Mutating a nanobody against a putative thioesterase

The target is a putative thioesterase domain-containing protein from Gammaproteobacteria.

Target sequence: MSGAALDDFIGKYLPTAQHMQISVEHYDGSSLRLHAPLAPSINDKLTAFGGSIYVVAVMACWGMVYMRCVDYGLDPDIVVAEASIEYLKPVTGDIVASSLVSDEKNWENFFHRFEERGKAKIDLSSEIIVNGEVAVRFKGLYAIIGVK

Starting nanobody, numbered sequentially along the chain: QVQLVESGGGLVQPGGSLRLSCVASGFTLSNSYGNAMGWFRQAPGKEREGLSRISLSAGGPTSYSDSVKGRFTISRDNAKNTVYLQMNSLKPEDTAVYYCARFQVDVSTRRQSQYWGQGTQVTVSS

A model of the two together, with the target as the first chain:
């Protein structure tokens, strides 16, 4: 599977992500990996700025919702209802966030609720790994709200 | 013009089987990320109910509602430009008009489109 639809969406509609040079590194339908170079997001300690880390981590999950919705024939409004992030270690290079695989039953229930009620929510997580260890953990509750 | 034409409905006894067909014209089913086909039904006096959906992407996933999971199977034949719904172990509660639908997103413009067939009647009765 290709991440081209998300790259195209970023290039047209998400100027902050464009300025951070966020792009799809890998997408297989179950997991999304996003890349952003360090340079636009470097802090005073020469590591990645925490705000930029948050953007890439939240977008790895947001992008999963987007890609699954488009595959389902939908382009709904996607919002983050709740989010939490743990900064466990510095991100010392490029920012690479990967969504964690969610059970397909959760995706099935998500889209079934949307078809019934015009809205649905799903819990997703992402991680950033540095030198083989988790440097950042992200959790988000994502909602989609109906398309006319 | 996108058109969807359902066929294969009819009268069947409880426990029986039917296969519905949805022939598409005006587009092709093969390798179409941003497209899905679905089966829906509406019984008299009830709201329309989604039953199953198949993504038209390569290796695209299928989904089923709890009411039909294990009894109904969605499939496609790209050479015939046709989507099927195999319905087994039919019950009187499955009596409804069955509709085929296409859901499409044009990623470049963000336009969303839905296309519906006219429906085919399925009656499950002894």
């Amino acid at each position: 599977m290709s991440g081209a639809a998300l790259d195209d969406f970023i290039g047209k509609y998400l100027p902050t992500a464009q300025h951070m040079q966020i792009s799809v590194e890998h997408y297989d339908g179950s997991s999304l990996r996003l890349h952003a170079p360090l340079a636009p997001s470097i802090n005073d300690k020469l590591t990645a700025f925490g705000g930029s880390i948050y953007v890439v981590a939240v977008m790895a999950c947001w992008g999963m919702v987007y890609m699954r919705c488009v595959d389902y024939g939908l382009d709904p409004d996607i919002v983050v209802a709740e989010a939490s992030i743990e900064y466990l270690k510095p991100v010392t290079g490029d920012i690479v966030a990967s969504s964690l695989v969610s059970d397909e039953k959760n995706w099935e229930n998500f889209f079934h609720r949307f078809e019934e009620r015009g809205k649905a929510k799903i819990d997703l997580s992402s991680e950033i790994i540095v030198n083989g260890e988790v440097a950042v953990r992200f959790k988000g509750l994502y909602a989609i709200i109906g398309v006319k | 013009q996108v058109q969807l034409v359902e066929s294969g409905g009819g009268l069947v006894q409880p426990g029986g089987s039917l296969r519905l067909s949805c022939v598409a014209s005006g587009f092709t089913l093969s390798n179409s990320y941003g497209n899905a086909m679905g089966w829906f039904r509406q019984a008299p006096g009830k709201e329309r109910e989604g039953l199953s959906r198949i993504s038209l992407s390569a290796g695209g996933p299928t989904s089923y509602s709890d009411s039909v999971k294990g009894r109904f199977t969605i499939s496609r034949d790209n050479a015939k430009n046709t989507v099927y719904l195999q319905m087994n172990s039919l019950k009187p509660e499955d009596t409804a008009v069955y509709y085929c639908a296409r859901f499409q997103v044009d990623v470049s413009t963000r336009r969303q489109s839905q296309y519906w067939g006219q429906g085919t009647q399925v009656t499950v009765s002894s």

All structures and binding effects here are predictions from computed models, not measurements.

Should the nanobody with Val105→Trp, Thr109→Met and Gln112→Lys be considered a gain-of-binding candidate? No, it is predicted to bind far worse than the template, the best design so far and for now the starting one. In the template's CDR3, Val105 rests against target Val70, Gly73, Leu74 and Asp75, Thr109 grazes target Tyr13, and Gln112 hydrogen-bonds to the target's Asp75 backbone. The candidate has no reliable pose. Tryptophan may be too bulky for the valine's place, but no single mutation can be blamed.

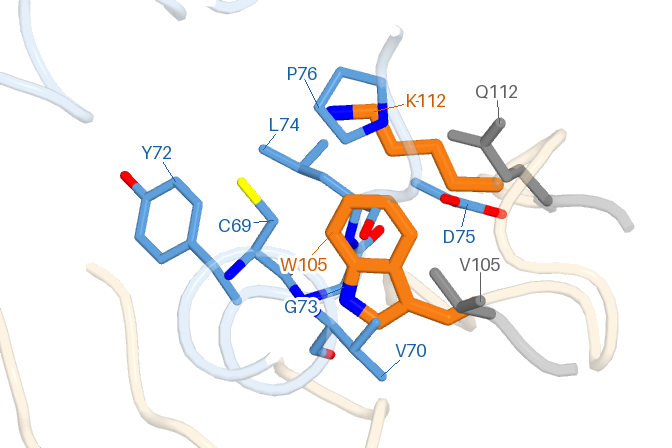
Val105→Trp and Gln112→Lys overlaid on the template's pose near target Val70, Gly73 and Asp75, with old side chains gray, new ones orange and target residues blue. Throughout, dashed lines are the polar contacts of just the one model drawn; the text goes by what most predictions agree on, which may be fewer bonds.

Would Gln112→Glu be a step backward? Yes, predicted binding worsens greatly, and the model cannot place the nanobody with confidence. Glutamate has nearly the shape of glutamine but cannot donate its hydrogen bond to the backbone of target Asp75, whose negative side chain probably also repels it.

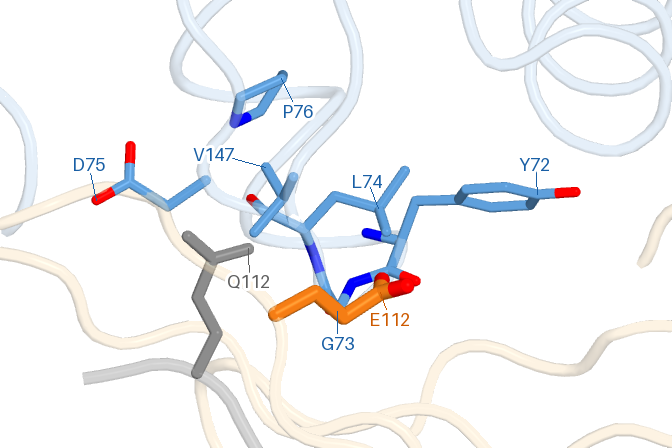
Gln112→Glu overlaid on the template's pose near target Leu74, Asp75 and Val147.

Do Ala36→Gly, Phe103→Met and Arg110→Leu together weaken or strengthen the grip? They weaken the modelled grip severely. In the template, Ala36 of CDR1 meets target Tyr72, while in CDR3 Phe103 covers target Gly73 and Arg110 lies against target Phe9 and Tyr13, forming a salt bridge with target Asp75. The candidate gives up a methyl group, a ring and a charge at once, and finds no dependable pose.

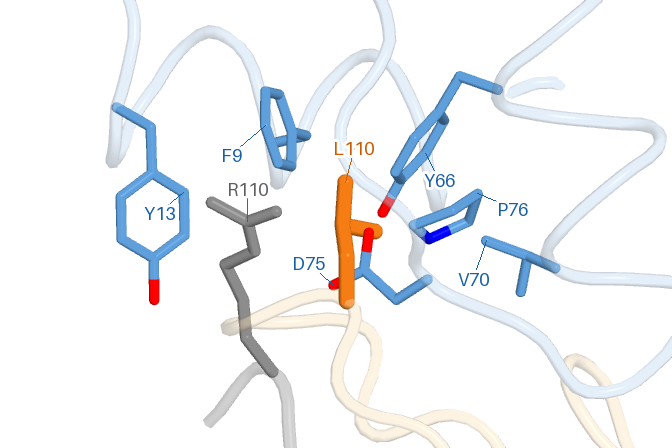
Arg110→Leu overlaid on the template's pose near target Phe9, Tyr13 and Asp75.

Does the Gly59→Tyr candidate bind more tightly than the template? No, it is predicted to bind less tightly. Gly59 in CDR2 has no steady contact to lose, and the candidate's placement is uncertain, so the contacts offer no explanation.

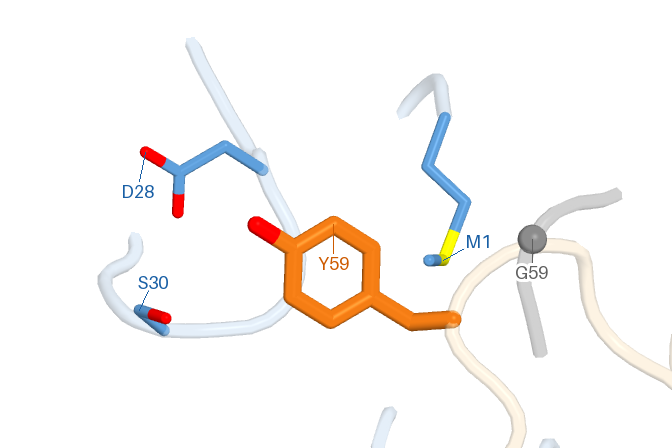
Gly59→Tyr with target Met1, Asp28 and Ser30.

Can the Pro61→Phe candidate out-bind the template? Yes, in the prediction it can. Proline at this CDR2 position only brushes target Asp71, whereas phenylalanine reaches target Arg68, Tyr72 and Glu104. Its broad ring probably buries surface against the tyrosine and the carbon stretches of the two charged side chains. This candidate becomes the template.

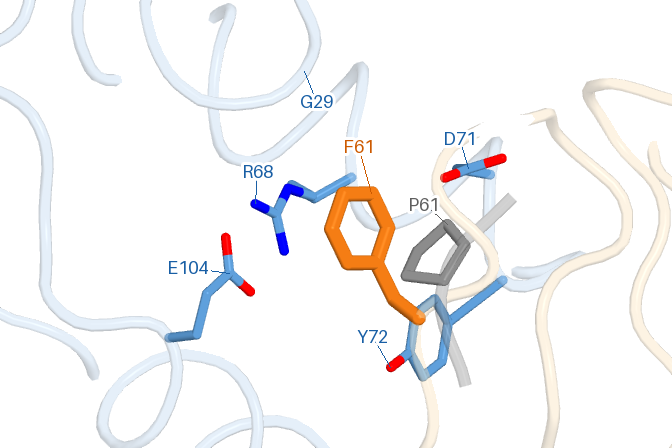
Pro61→Phe with target Arg68, Asp71, Tyr72 and Glu104.

Is Arg110→Pro expected to enhance or reduce affinity? It is expected to reduce it sharply, and no trustworthy pose emerges. Proline cannot supply the salt bridge to target Asp75 or match arginine's reach along target Phe9 and Tyr13. It may also distort the CDR3 backbone.

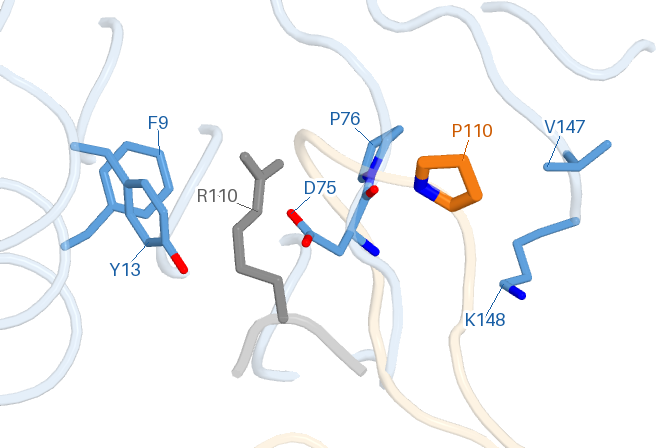
Arg110→Pro overlaid on the template's pose near target Phe9, Tyr13 and Asp75.

Should the combination of Asn31→Ser, Phe61→His and Gln112→Thr count as a gain in binding? No, the predicted loss is large, and the pose is uncertain. Asn31 in CDR1 has no lasting target contact. Histidine is more polar than the phenylalanine beside target Arg68 and Tyr72, and threonine may be too short to reach the target's Asp75 backbone. Either change could matter, but their effects cannot be separated.

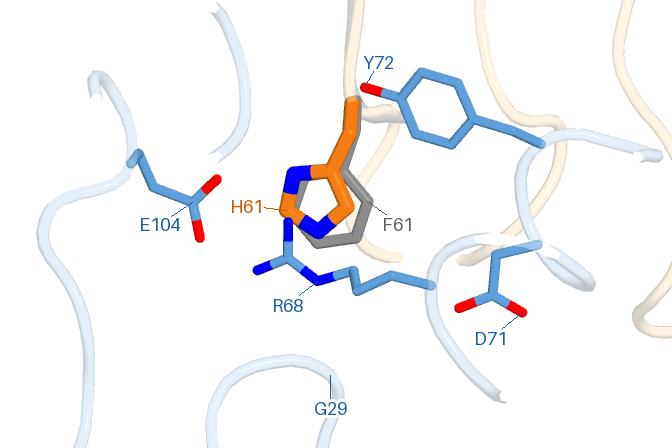
Phe61→His with target Arg68, Tyr72 and Glu104.

Would Arg110→Phe be a step backward? Yes, computed binding becomes far worse, with no settled pose. A ring might seem to suit target Phe9 and Tyr13, but it offers target Asp75 no charge partner. Leucine and proline share that shortcoming, which suggests that the salt bridge matters.

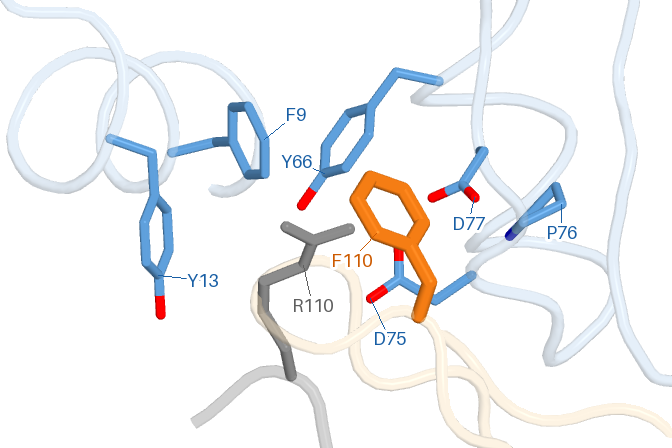
Arg110→Phe overlaid on the template's pose near target Phe9, Tyr13 and Asp75.

Do Leu29→Phe, Asn31→Asp and Arg111→Thr weaken or strengthen the grip? Together they strengthen the predicted grip. Neither the two CDR1 positions nor position 111 in CDR3 steadily touches the target before or after, although nanobody Phe61 gains a contact with target Gly29. The effect may be indirect, perhaps through loop shape, and cannot be credited to any one mutation. All three enter the template.

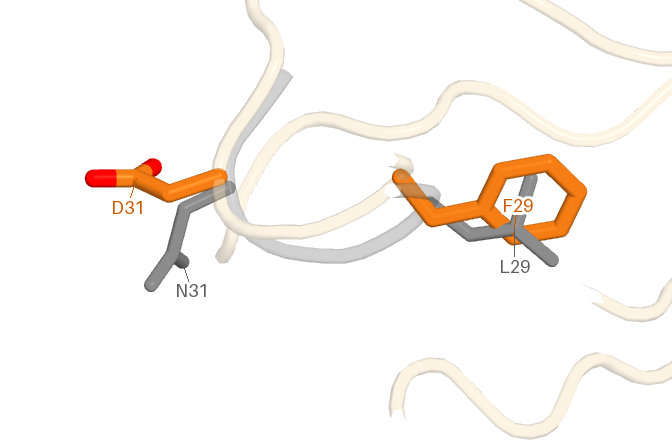
Leu29→Phe and Asn31→Asp, with no target residue near enough to draw.

Does the candidate with Arg53→Phe, Ser55→His and Ser108→Asn bind more tightly than the template? No, it is predicted to bind far less tightly. In the template's CDR2, Arg53 hydrogen-bonds to the backbone of target Tyr72 and forms a salt bridge with target Glu115, while Ser55 hydrogen-bonds to target Asp71. Ser108 in CDR3 skims target Lys12 and Tyr13. Phenylalanine can make neither of arginine's polar interactions, and histidine may crowd the serine's site, but with three mutations and no reliable pose the cause stays open.

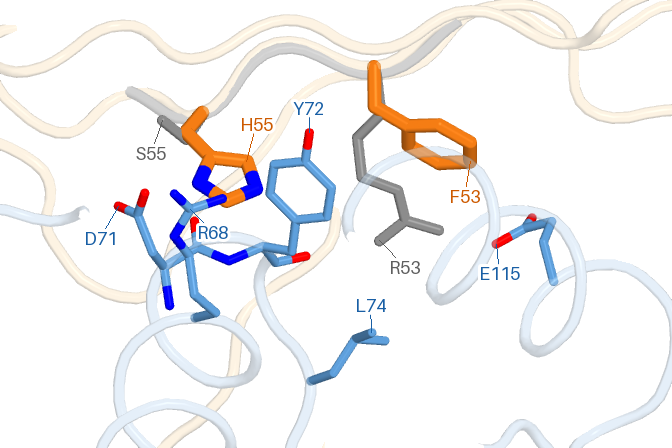
Arg53→Phe and Ser55→His overlaid on the template's pose near target Asp71, Tyr72 and Glu115.

Can the Phe61→Ile candidate out-bind the template? No, its predicted binding falls short. Phenylalanine here touches target Met1, Gly29, Arg68 and Glu104, of which isoleucine keeps only Arg68. In CDR1, Tyr33 also trades its hydrogen bond to the target's Met67 backbone for one to target Asp8. Position 61 seems to need the reach of a flat ring as well as hydrophobicity.

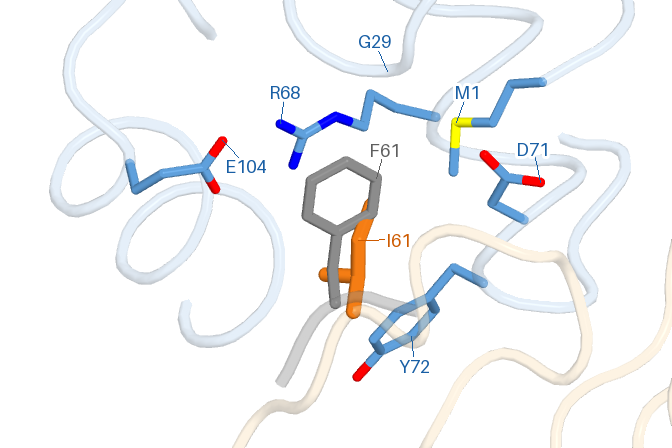
Phe61→Ile with target Met1, Gly29, Arg68 and Glu104.

Is Gly59→Tyr expected to enhance or reduce the affinity of the present template? It is expected to enhance it. Glycine only grazes target Met1, while tyrosine lies against target Tyr27, Asp28 and Gly29, although nanobody Ser63 loses contact with target Tyr72. The same mutation hurts the starting design, so the intervening mutations, perhaps nearby Phe61, may position the loop to use the ring. Tyr59 joins the template.

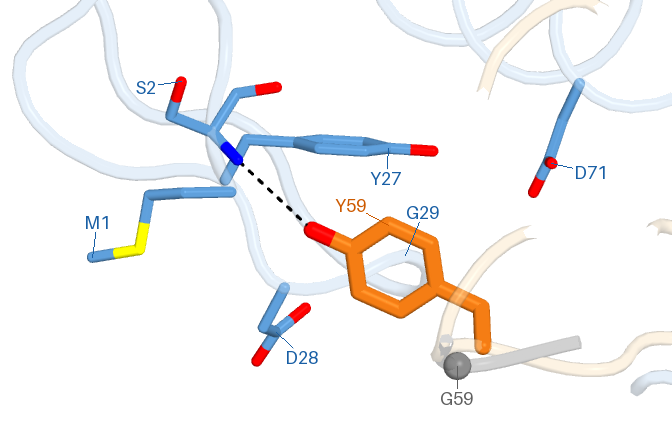
Gly59→Tyr with target Met1, Tyr27, Asp28 and Gly29.

Should Tyr59→Glu be considered a gain-of-binding mutation? No, it is predicted to lose binding. Glutamate touches only target Met1, abandoning the patch from Tyr27 to Gly29, and nanobody Phe61 loses target Tyr72. The missing ring and possible repulsion from target Asp28 are both plausible causes.

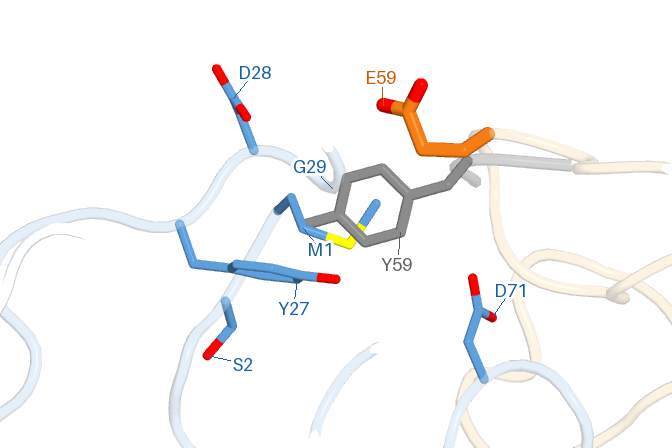
Tyr59→Glu with target Met1, Tyr27, Asp28 and Gly29.

Would Val107→Asn be a step backward? Yes, modelled binding worsens drastically, leaving no credible pose. Val107 in CDR3 sits against target Ala5, and a polar amide is probably a poor partner for that methyl group.

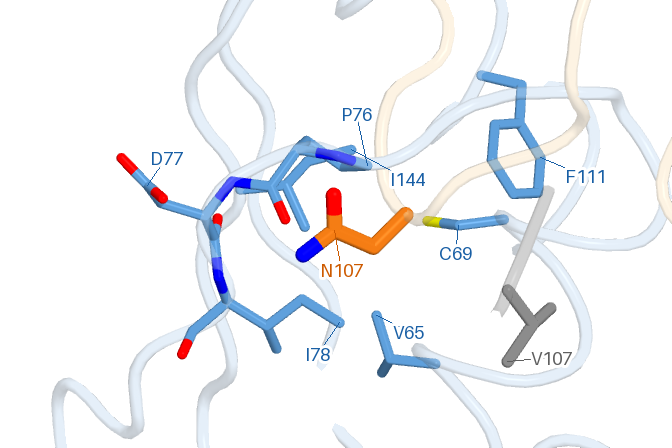
Val107→Asn overlaid on the template's pose, with target Val65, Cys69, Pro76 and Ile78.

Does Asn35→Lys weaken or strengthen the grip? It weakens the predicted grip greatly. Asn35 in CDR1 lightly touches target Val70 and Asp71. Lysine makes no steady contact, even with that aspartate, and nanobody Ser55 and Phe61 both lose their packing against target Tyr72. The longer chain may disturb the neighbouring CDR2.

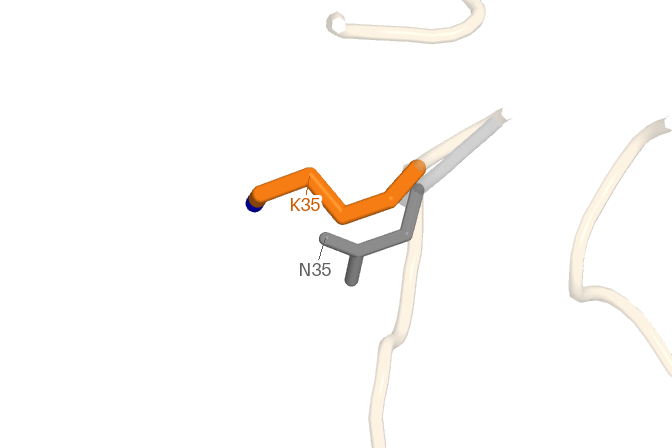
Asn35→Lys with the template overlaid on the candidate's pose and no target residue near enough to draw.

Does the Phe103→Asp candidate bind more tightly than the template? No, far less tightly in the prediction, and its pose is unresolved. Target Gly73 has no side chain, so phenylalanine can lie close against the backbone. A short, charged aspartate probably covers that surface poorly and is costly to pull out of water.

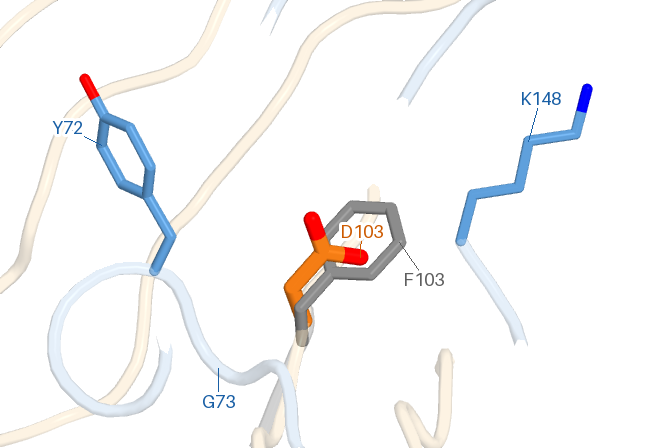
Phe103→Asp overlaid on the template's pose near target Tyr72, Gly73 and Lys148.

Can the Ser57→Asp candidate out-bind the template? No, it is predicted to fall far short. Ser57 in CDR2 hydrogen-bonds to target Asp71, and aspartate replaces that bond with a close, presumably repulsive, pair of negative charges. Nanobody Tyr33 also loses its contacts with target Met67 and Asp71, which a new backbone hydrogen bond between nanobody Gly34 and target Val70 apparently cannot offset.

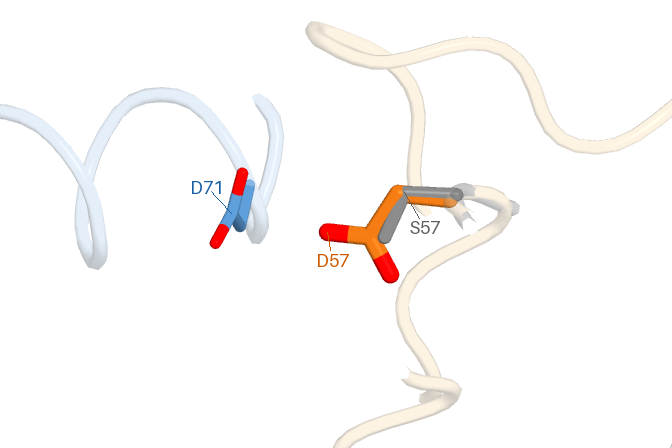
Ser57→Asp with target Asp71.

The best design carries Leu29→Phe, Asn31→Asp, Gly59→Tyr, Pro61→Phe and Arg111→Thr. It is predicted to bind far better than the starting nanobody, with a confidently modelled interface.

Final sequence: QVQLVESGGGLVQPGGSLRLSCVASGFTFSDSYGNAMGWFRQAPGKEREGLSRISLSAYGFTSYSDSVKGRFTISRDNAKNTVYLQMNSLKPEDTAVYYCARFQVDVSTRTQSQYWGQGTQVTVSS

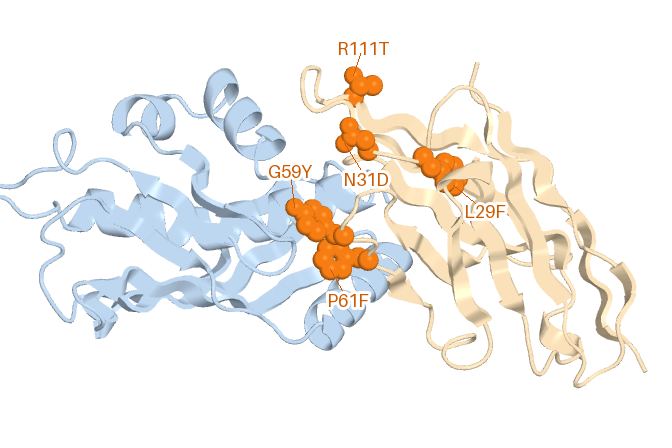
The final complex, with the target pale blue, the nanobody pale orange and side chains that differ from the start as orange spheres.

The predictions favor a binder that grips the target from Val70 to Asp75 and complements its acidic residues. On the nanobody, that means arginines at 53 and 110 for target Glu115 and Asp75, small serines at 55 and 57 beside target Asp71, and a glutamine at 112 to hydrogen-bond to the target backbone. Nanobody Tyr33, Phe103, Val105 and Val107 supply the surrounding packing. Aromatic rings at CDR2 positions 61 and 59 extend the interface toward target Arg68 and Tyr27, though Tyr59 helps only in the already mutated template.

The predictions disfavor acidic side chains at nanobody positions 57, 59, 103 and 112, loss of the arginine at 110, isoleucine at 61, a polar amide at 107 and lysine at 35.